# Mutating an antibody Fv against an AsnC family regulator

The target was an AsnC family transcriptional regulator from Rhizobiaceae, possibly a single domain of it.

Target sequence: MKPIFVQLRCTPGKTYEVADALYKTELVSELYSTSGDWDLLAKVYLPEGEEIGRFVNEKIACIPGIERSLTTMTFTAF

Starting Fv: VH: QVHLQQSGAELMKPGASVKISCKATGYTLERKFTEWVKQRPGHGLEWLGEIFSFRGKIHYNEKFKGKATFTTDTSSNTAYMQLSSLTSEDSAVYYCSRFGQGSAMAYWGQGTSVTVSS VL: DIVMTQATPSIPVTPGESVSISCRSNKSVASKNGVNFLYWFLQRPGQSPRLLIFRATERASGVPDRFSGSGSGTAFTLRISRVEAADVGIYFCLQDYELPYTFGAGTKLELK

Backbone model:
């Protein structure tokens, strides 16, 4: 399985709540707080046969407190 | 196979403390939230709180803060809940569980009956 | 705290009949994306709860398709078609939208 990376912008004051909720989904393998315009970076393994945009929208970005997301696909691990 | 095995029934005196264990097999308990739930006849199910050892997170339902204390032992893959200053109101079946945030993965222990005699 | 109300404490049914169990919340349990954070559990006599439905409408693995969930926001329904003896027990809804997680009081399904 190849990972995707999802950057998340959270409602001010909600980042820790969102982080806990992301772990409860059991879809996130790694989760980091980040500086800059994004608050969190999630490493997620996309199940086979899933469409990326729908999966992220329905399983990740649905969590209360997420305002925006940006998904990065991966092709090759070095 | 995911399984949550709880310690056996307890008959307790008022004012005592009891510690309930919840051993997980089939997954690493440290990496998941463990939920604790109380069930009394006539009161349904009440969420007591949760613990997530990996990030050091513990959330107590304010109603039970000070009554219940959650810990884990990662070496034995076991979660614990201690109930203090027992009263008849604490007589219930207690569950450890793994659920939440829309997850399709919900697992429950078999329950531990605690009876506080008068 | 979000209050979950199951207005009907008990429903008598005849085997083969269909039944609906309702659950209401005093606050929306839907995300802005329309995902509803609502579970349905069955607790058979002497057993721990078993997951039937997650996210209001999705059946858990191994749950027969005669169980279906519907609703959104603040009002939810569990429908059981062709009720069987094994369906006897107490059905709970649970919101997992925000802490503290809260359960409905339960609806007991009984055979007539």
């Amino acid at each position: 399985m190849k990972p995707i990376f999802v950057q998340l912008r959270c409602t001010p004051g909600k980042t820790y709540e969102v982080a806990d909720a992301l772990y409860k989904t059991e879809l996130v393998s790694e989760l980091y707080s980040t500086s800059g315009d994004w608050d969190l970076l999630a490493k997620v393994y996309l199940p086979e046969g899933e469409e990326i945009g729908r999966f992220v929208n329905e399983k990740i970005a649905c969590i209360p407190g997420i305002e925006r997301s940006l998904t990065t696909m991966t092709f090759t691990a070095f | 196979q995911v399984h949550l095995q709880q310690s056996g029934a307890e008959l307790m005196k008022p004012g005592a403390s009891v510690k309930i264990s919840c051993k997980a097999t089939g997954y690493t308990l440290e990496r998941k939230f463990t939920e604790w739930v109380k069930q009394r006849p006539g009161h349904g199910l009440e969420w007591l709180g949760e613990i997530f050892s990996f990030r050091g997170k513990i959330h107590y339902n304010e109603k039970f803060k000070g009554k219940a204390t959650f810990t884990t032992d990662t070496s034995s893959n076991t979660a614990y809940m201690q109930l203090s200053s027992l009263t008849s109101e604490d007589s219930a079946v207690y569950y450890c569980s793994r659920f939440g945030q829309g997850s399709a993965m919900a697992y429950w222990g078999q329950g531990t009956s605690v009876t506080v005699s008068s | 705290d979000i209050v979950m109300t199951q207005a009907t404490p008990s429903i008598p049914v005849t085997p083969g009949e269909s039944v609906s169990i309702s659950c209401r919340s005093n606050k929306s349990v839907a995300s802005k994306n329309g995902v509803n954070f609502l579970y349905w559990f069955l607790q058979r006599p002497g057993q721990s709860p078993r997951l039937l439905i997650f996210r209001a409408t999705e059946r858990a693995s191994g749950v027969p398709d005669r169980f279906s969930g519907s609703g959104s926001g603040t009002a939810f329904t569990l429908r059981i078609s062709r009720v069987e003896a094994a369906d006897v027990g107490i059905y709970f809804c649970l919101q997992d939208y925000e802490l503290p997680y809260t359960f409905g009081a339960g609806t007991k399904l009984e055979l007539k």

All structures and effects on binding were computed from a model of the interface, not measured. Numbering is sequential along each chain; H: and L: mark the antibody's heavy and light chains, and unprefixed residues belong to the target.

In the starting design, the heavy chain lay along the helix bearing Asp20, Tyr23 and Lys24. H:Phe33 and H:Phe52 packed against it, while H:Glu50 formed a salt bridge with Lys24, and H:Arg55 and H:Lys57 paired with Asp20. CDR-H3 reached Glu26 in the following loop. The light chain, mainly through CDR-L1, covered a second patch from Asn57 to Ile66. This design was the first reference, the running best from which a variant was made and against which it was judged.

## 1. H:Arg98Lys

H:Arg98, at the base of CDR-H3, formed a salt bridge with Glu26. With lysine there, the modelled interaction got stronger, and this variant became the reference. The salt bridge persisted, so the contacts do not explain the gain; the smaller charged group may simply have fitted more easily.

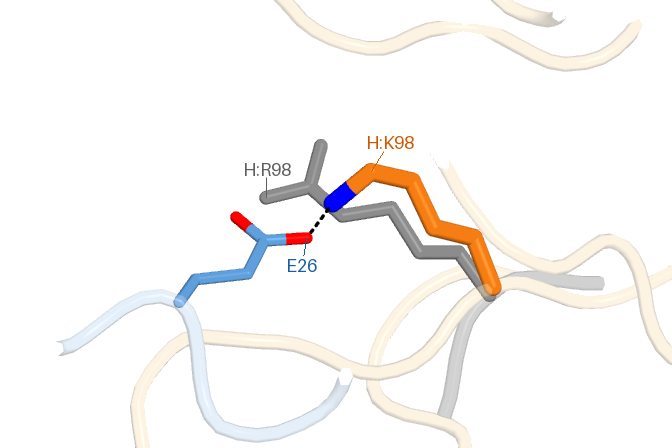
H:Arg98Lys beside Glu26, with the old side chain in gray, the new one in orange and target residues in blue. Here and below, any dashes link polar atoms that lie close in one sampled model; some don't hold up in repeat predictions, and the text doesn't count them.

## 2. L:Tyr101His

In CDR-L3, L:Tyr101 hydrogen-bonded to Lys24. The histidine variant ranked lower. It kept a hydrogen bond to Lys24, although H:Gln101 lost its packing on Glu26. That bond alone was apparently not enough, and the size of the ring may also have mattered.

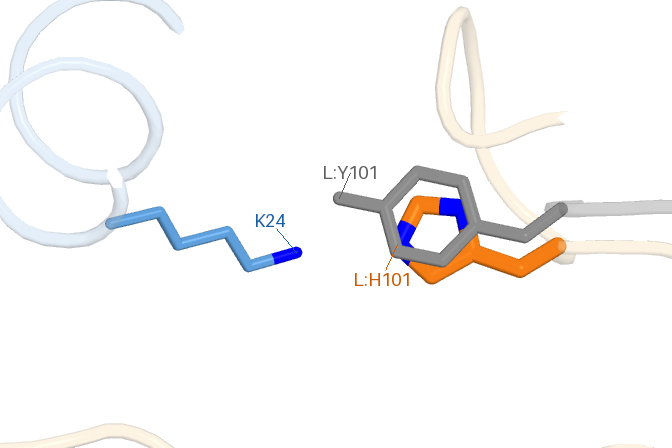
L:Tyr101His with Lys24.

## 3. L:Tyr101Gln

The same tyrosine, the partner of Lys24, was next replaced by glutamine. Predicted affinity was lower. Glutamine only grazed Lys24, and L:Phe37 came off Pro64, despite new contacts at Tyr16 and Ala61. A flexible amide probably could not fill the space as the ring had.

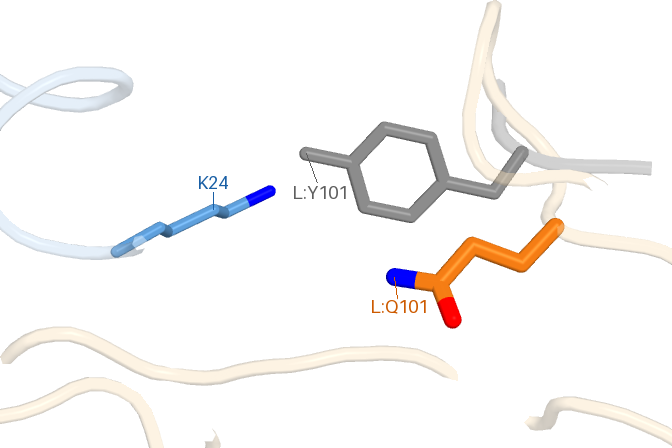
L:Tyr101Gln and the target's Lys24.

## 4. H:Lys98Pro and L:Tyr97Phe

H:Lys98 paired with Glu26, and L:Tyr97 in CDR-L3 packed against Pro64. Together, the two mutations ranked far lower, and the model could not place the Fv reliably. Proline removes the charge and constrains the backbone, making it the likelier cause, but neither mutation was tested alone.

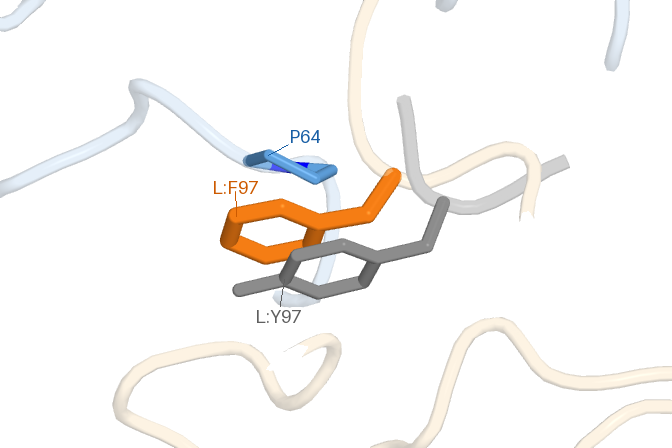
L:Tyr97Phe with Pro64.

## 5. L:Lys32Phe

In the reference, L:Lys32 of CDR-L1 only brushed Ile66 and Glu67. Phenylalanine was predicted to diminish binding. The ring made little contact with Ala61 and Ile66, and L:Val35 lost its packing on Glu58. A positive charge near Glu67 had perhaps been traded for a hydrophobic group with nowhere to bury itself.

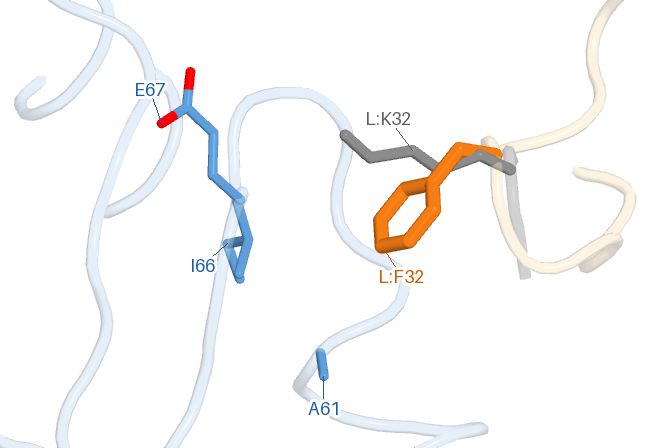
L:Lys32Phe near Ala61, Ile66 and Glu67.

## 6. L:Ser31Lys

L:Ser31, also in CDR-L1, sat against Cys62 and hydrogen-bonded to its backbone. The modelled interaction got weaker with lysine. The hydrogen bond vanished, L:Val35 left Cys62, and both L:Phe37 and L:Tyr97 left Pro64; added packing on Tyr16 and Lys24 did not compensate. The long side chain probably kept the light chain from settling onto this loop.

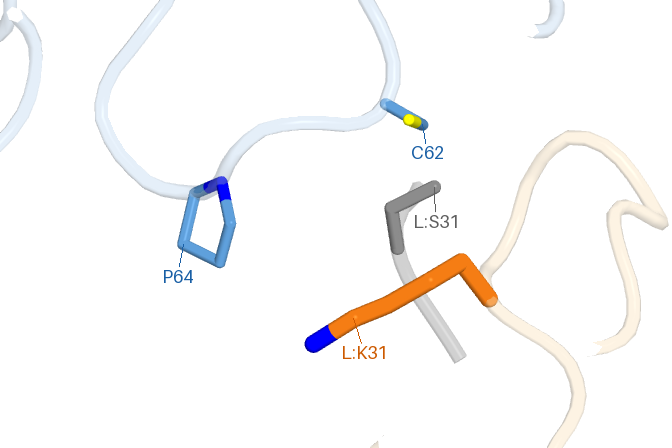
L:Ser31Lys with Cys62 and Pro64.

## 7. H:Phe33Trp

H:Phe33 in CDR-H1 rested on Asp20 and Lys24. Enlarging it to tryptophan lowered predicted affinity. The indole kept that packing and added a hydrogen bond to the Asp20 backbone, but the H:Lys57 salt bridge to Asp20 and the L:Ser31 bond to Cys62 were lost. The extra bulk seems to have cost more than the new bond supplied.

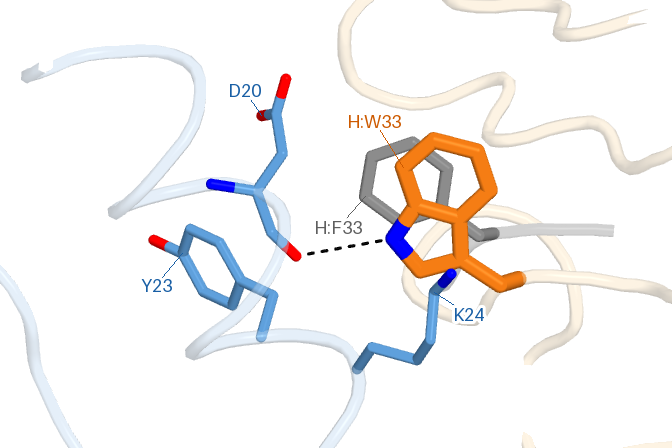
H:Phe33Trp alongside Asp20, Tyr23 and Lys24.

## 8. H:Gly100Ser and L:Tyr101Phe

H:Gly100 in CDR-H3 lay loosely against Lys24, Thr25 and Glu26, while L:Tyr101 hydrogen-bonded to Lys24. The double mutant ranked about the same, so the reference was retained. Serine gained a hydrogen bond to the Thr25 backbone, phenylalanine lost the one to Lys24, and H:Gln101 shifted from Glu26 and Leu27 to Lys24. The effects may have cancelled, or both may have been small.

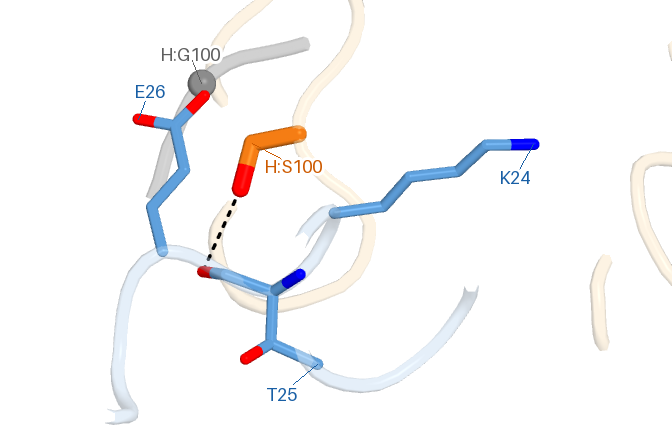
H:Gly100Ser with Lys24, Thr25 and Glu26.

## 9. H:Gln101Pro and H:Gly102Leu

Further along CDR-H3, H:Gln101 packed on Glu26 and Leu27 and hydrogen-bonded to the Glu26 backbone, while H:Gly102 made a main-chain hydrogen bond with Thr25. This pair of mutations was predicted to boost binding, and both were carried forward.

Leucine preserved the main-chain bond and added packing against Thr25, Leu27 and Lys59. Proline made little contact, and the salt bridge between L:Glu58 and Lys59 was lost. New hydrophobic contact and a stiffer loop are both plausible contributors, but their shares cannot be separated.

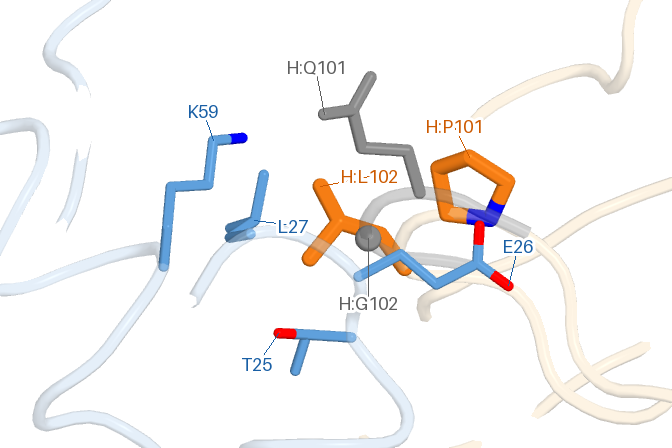
H:Gln101Pro and H:Gly102Leu with Thr25, Glu26, Leu27 and Lys59.

## 10. H:Leu102Lys

The new leucine, lodged among Thr25, Leu27 and Lys59, was exchanged for lysine. Predicted affinity fell. Only a glancing contact with Lys59 remained, the main-chain bond to Thr25 was gone, and L:Phe37 lost contact with Ile63. A positive charge probably suited this partly hydrophobic site poorly, especially beside another lysine.

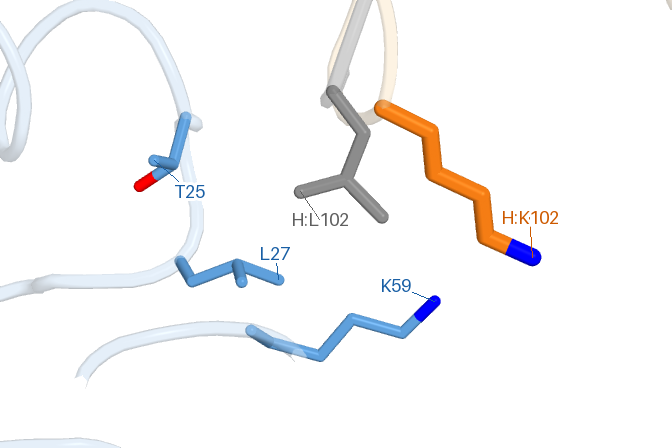
H:Leu102Lys near Thr25, Leu27 and Lys59.

## 11. L:Tyr101Gly

L:Tyr101, still hydrogen-bonded to Lys24, was stripped of its side chain. This variant ranked below the reference. Glycine had no consistent contact with the target, and L:Phe37 left Ile63, although L:Arg55 found the Glu58 backbone. As with histidine and glutamine, the result suggested that a full-sized aromatic ring was useful here.

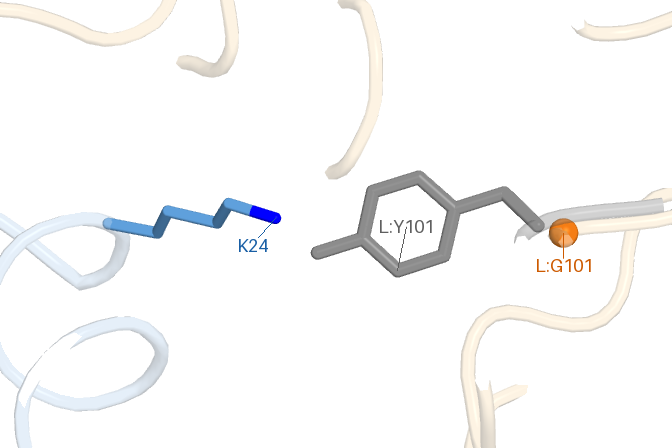
L:Tyr101Gly with Lys24.

## 12. H:Phe99Met

H:Phe99 in CDR-H3 packed against Lys24. Methionine made the modelled interaction weaker. It still packed on Lys24, and the only evident loss was between L:Phe37 and Ile63, so the contacts explain little. A rigid ring may support the lysine side chain better than a flexible thioether does.

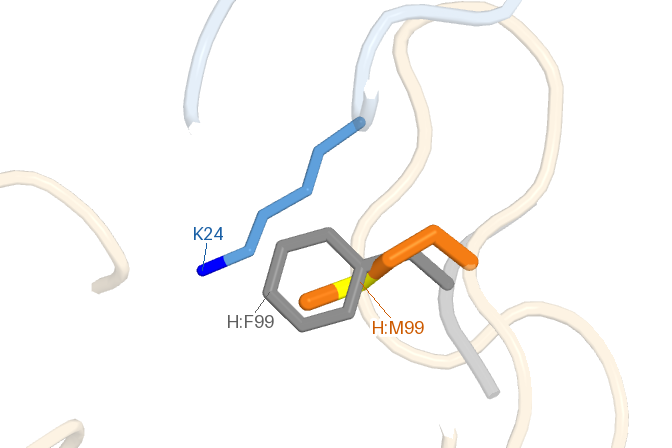
H:Phe99Met beside Lys24.

## 13. H:Phe33Asn

The ring of H:Phe33, lying across Asp20 and Lys24, was replaced by a small amide. Predicted affinity was much lower. Asparagine packed only on Lys24, H:Phe52 moved from Tyr23 to Lys24, and H:Leu102 lost its main-chain bond to Thr25. With tryptophan also disfavored, phenylalanine appeared to offer the size and hydrophobic surface that seated the heavy chain on this helix.

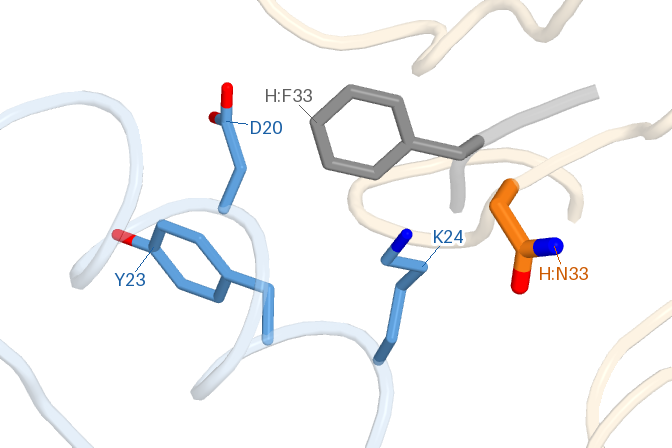
H:Phe33Asn with Asp20, Tyr23 and Lys24.

## 14. L:Phe37Ile

L:Phe37 in CDR-L1 spanned Cys62, Ile63 and Pro64. The isoleucine variant ranked far lower. Isoleucine made no lasting contact, the hydrogen bonds from L:Ser31 to Cys62 and from L:Asn33 to Asn57 were lost, and L:Arg55 came close to the like-charged Lys59. Hydrophobicity was apparently insufficient without the reach and flat face of the ring.

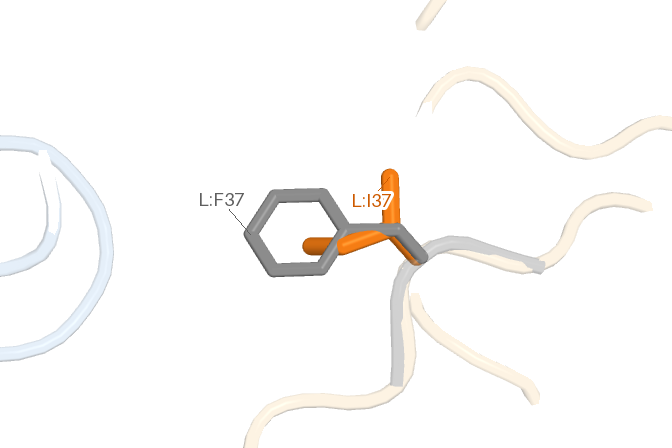
L:Phe37Ile, with the earlier binder superimposed on the variant's pose.

## 15. H:Lys57Arg

In CDR-H2, H:Lys57 packed against Asp20 and formed a salt bridge with it. Arginine raised predicted affinity, and the variant became the reference. It maintained the salt bridge and now packed on Tyr16. The longer side chain and flat guanidinium group probably let it engage the acid and the aromatic ring at once.

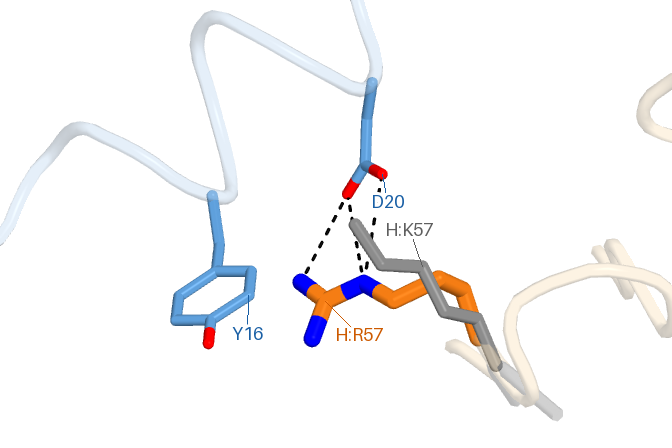
H:Lys57Arg with Tyr16 and Asp20.

## 16. H:Leu102Arg and L:Lys32Phe

H:Leu102 contacted Thr25, Leu27 and Lys59, and L:Lys32 now hydrogen-bonded to the backbone of Ile66 and Glu67. Mutating both was predicted to diminish binding sharply, and no dependable binding mode emerged. Phenylalanine at L:32 and a positive charge at H:102 had each ranked lower before, so both may have contributed.

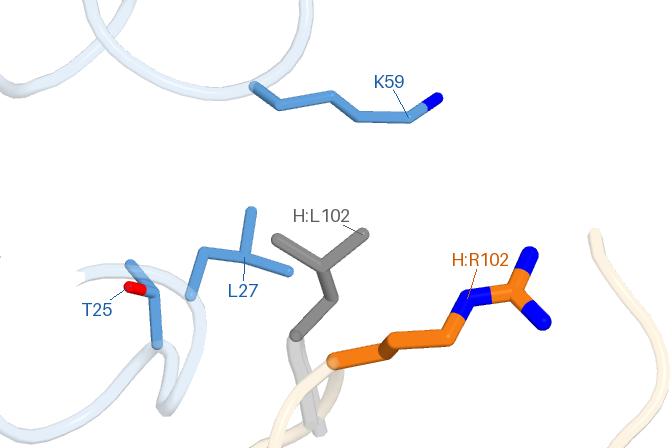
H:Leu102Arg near Thr25, Leu27 and Lys59, with the variant superimposed on the earlier design's pose.

## 17. H:Arg57Gln

H:Arg57, which linked Tyr16 and Asp20, was changed to glutamine. The modelled interaction got weaker. Glutamine lost both the salt bridge and the packing on Tyr16, and L:Lys32 let go of Glu67. Across the residues tried here, charge seemed to secure Asp20, with arginine's reach adding Tyr16.

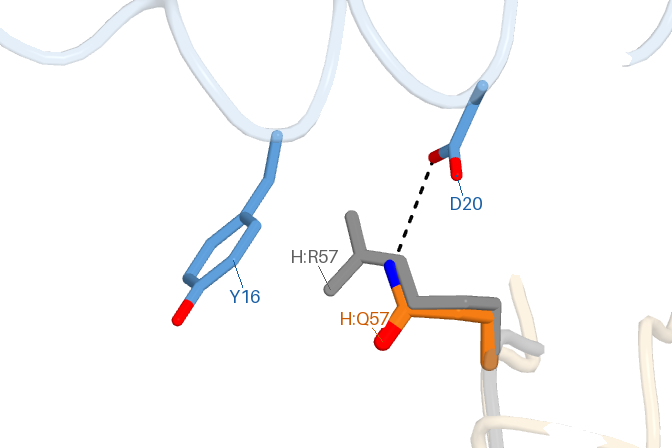
H:Arg57Gln near Tyr16 and Asp20.

## The final design and what the target wants

The best design was variant 15, carrying H:Lys57Arg, H:Arg98Lys, H:Gln101Pro and H:Gly102Leu with an unchanged light chain. It ranked far higher than the start, and its interface was predicted with confidence.

Final Fv: VH: QVHLQQSGAELMKPGASVKISCKATGYTLERKFTEWVKQRPGHGLEWLGEIFSFRGRIHYNEKFKGKATFTTDTSSNTAYMQLSSLTSEDSAVYYCSKFGPLSAMAYWGQGTSVTVSS VL: DIVMTQATPSIPVTPGESVSISCRSNKSVASKNGVNFLYWFLQRPGQSPRLLIFRATERASGVPDRFSGSGSGTAFTLRISRVEAADVGIYFCLQDYELPYTFGAGTKLELK

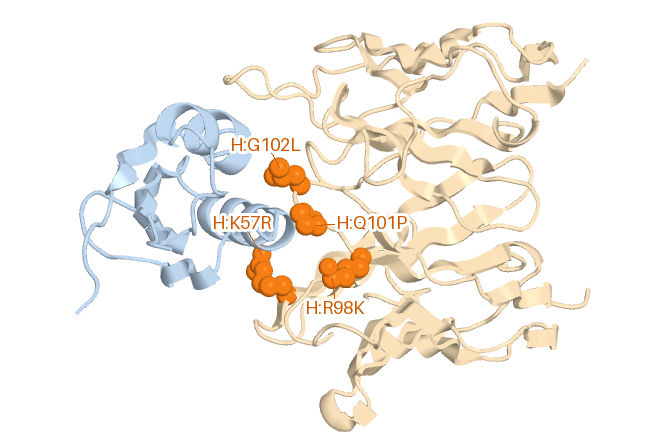
The final complex, with the target in pale blue, the binder in pale orange and side chains that differ from the start as orange spheres.

Along the target's Tyr16 to Lys24 helix, the predictions favored aromatic packing flanked by complementary charges: phenylalanine at H:33 and H:99, tyrosine at L:101, arginine at H:57 for Asp20 and Tyr16, and lysine at H:98 for nearby Glu26. H:Glu50 on Lys24 and H:Phe52 on Tyr23 also contributed contacts but were never varied. Between Thr25, Leu27 and Lys59, the preferred arrangement was a hydrophobic leucine at H:102, introduced together with proline at H:101.

On the Cys62 to Glu67 stretch, the predictions favored the broad ring of L:Phe37, with a small serine at L:31 and lysine at L:32 hydrogen-bonding to the target backbone.

They argued against positive charge at H:102, a long side chain at L:31, phenylalanine at L:32, a neutral amide at H:57, and shrinking the interface aromatics or enlarging H:Phe33. Even an added hydrogen bond did not help when neighboring contacts were lost.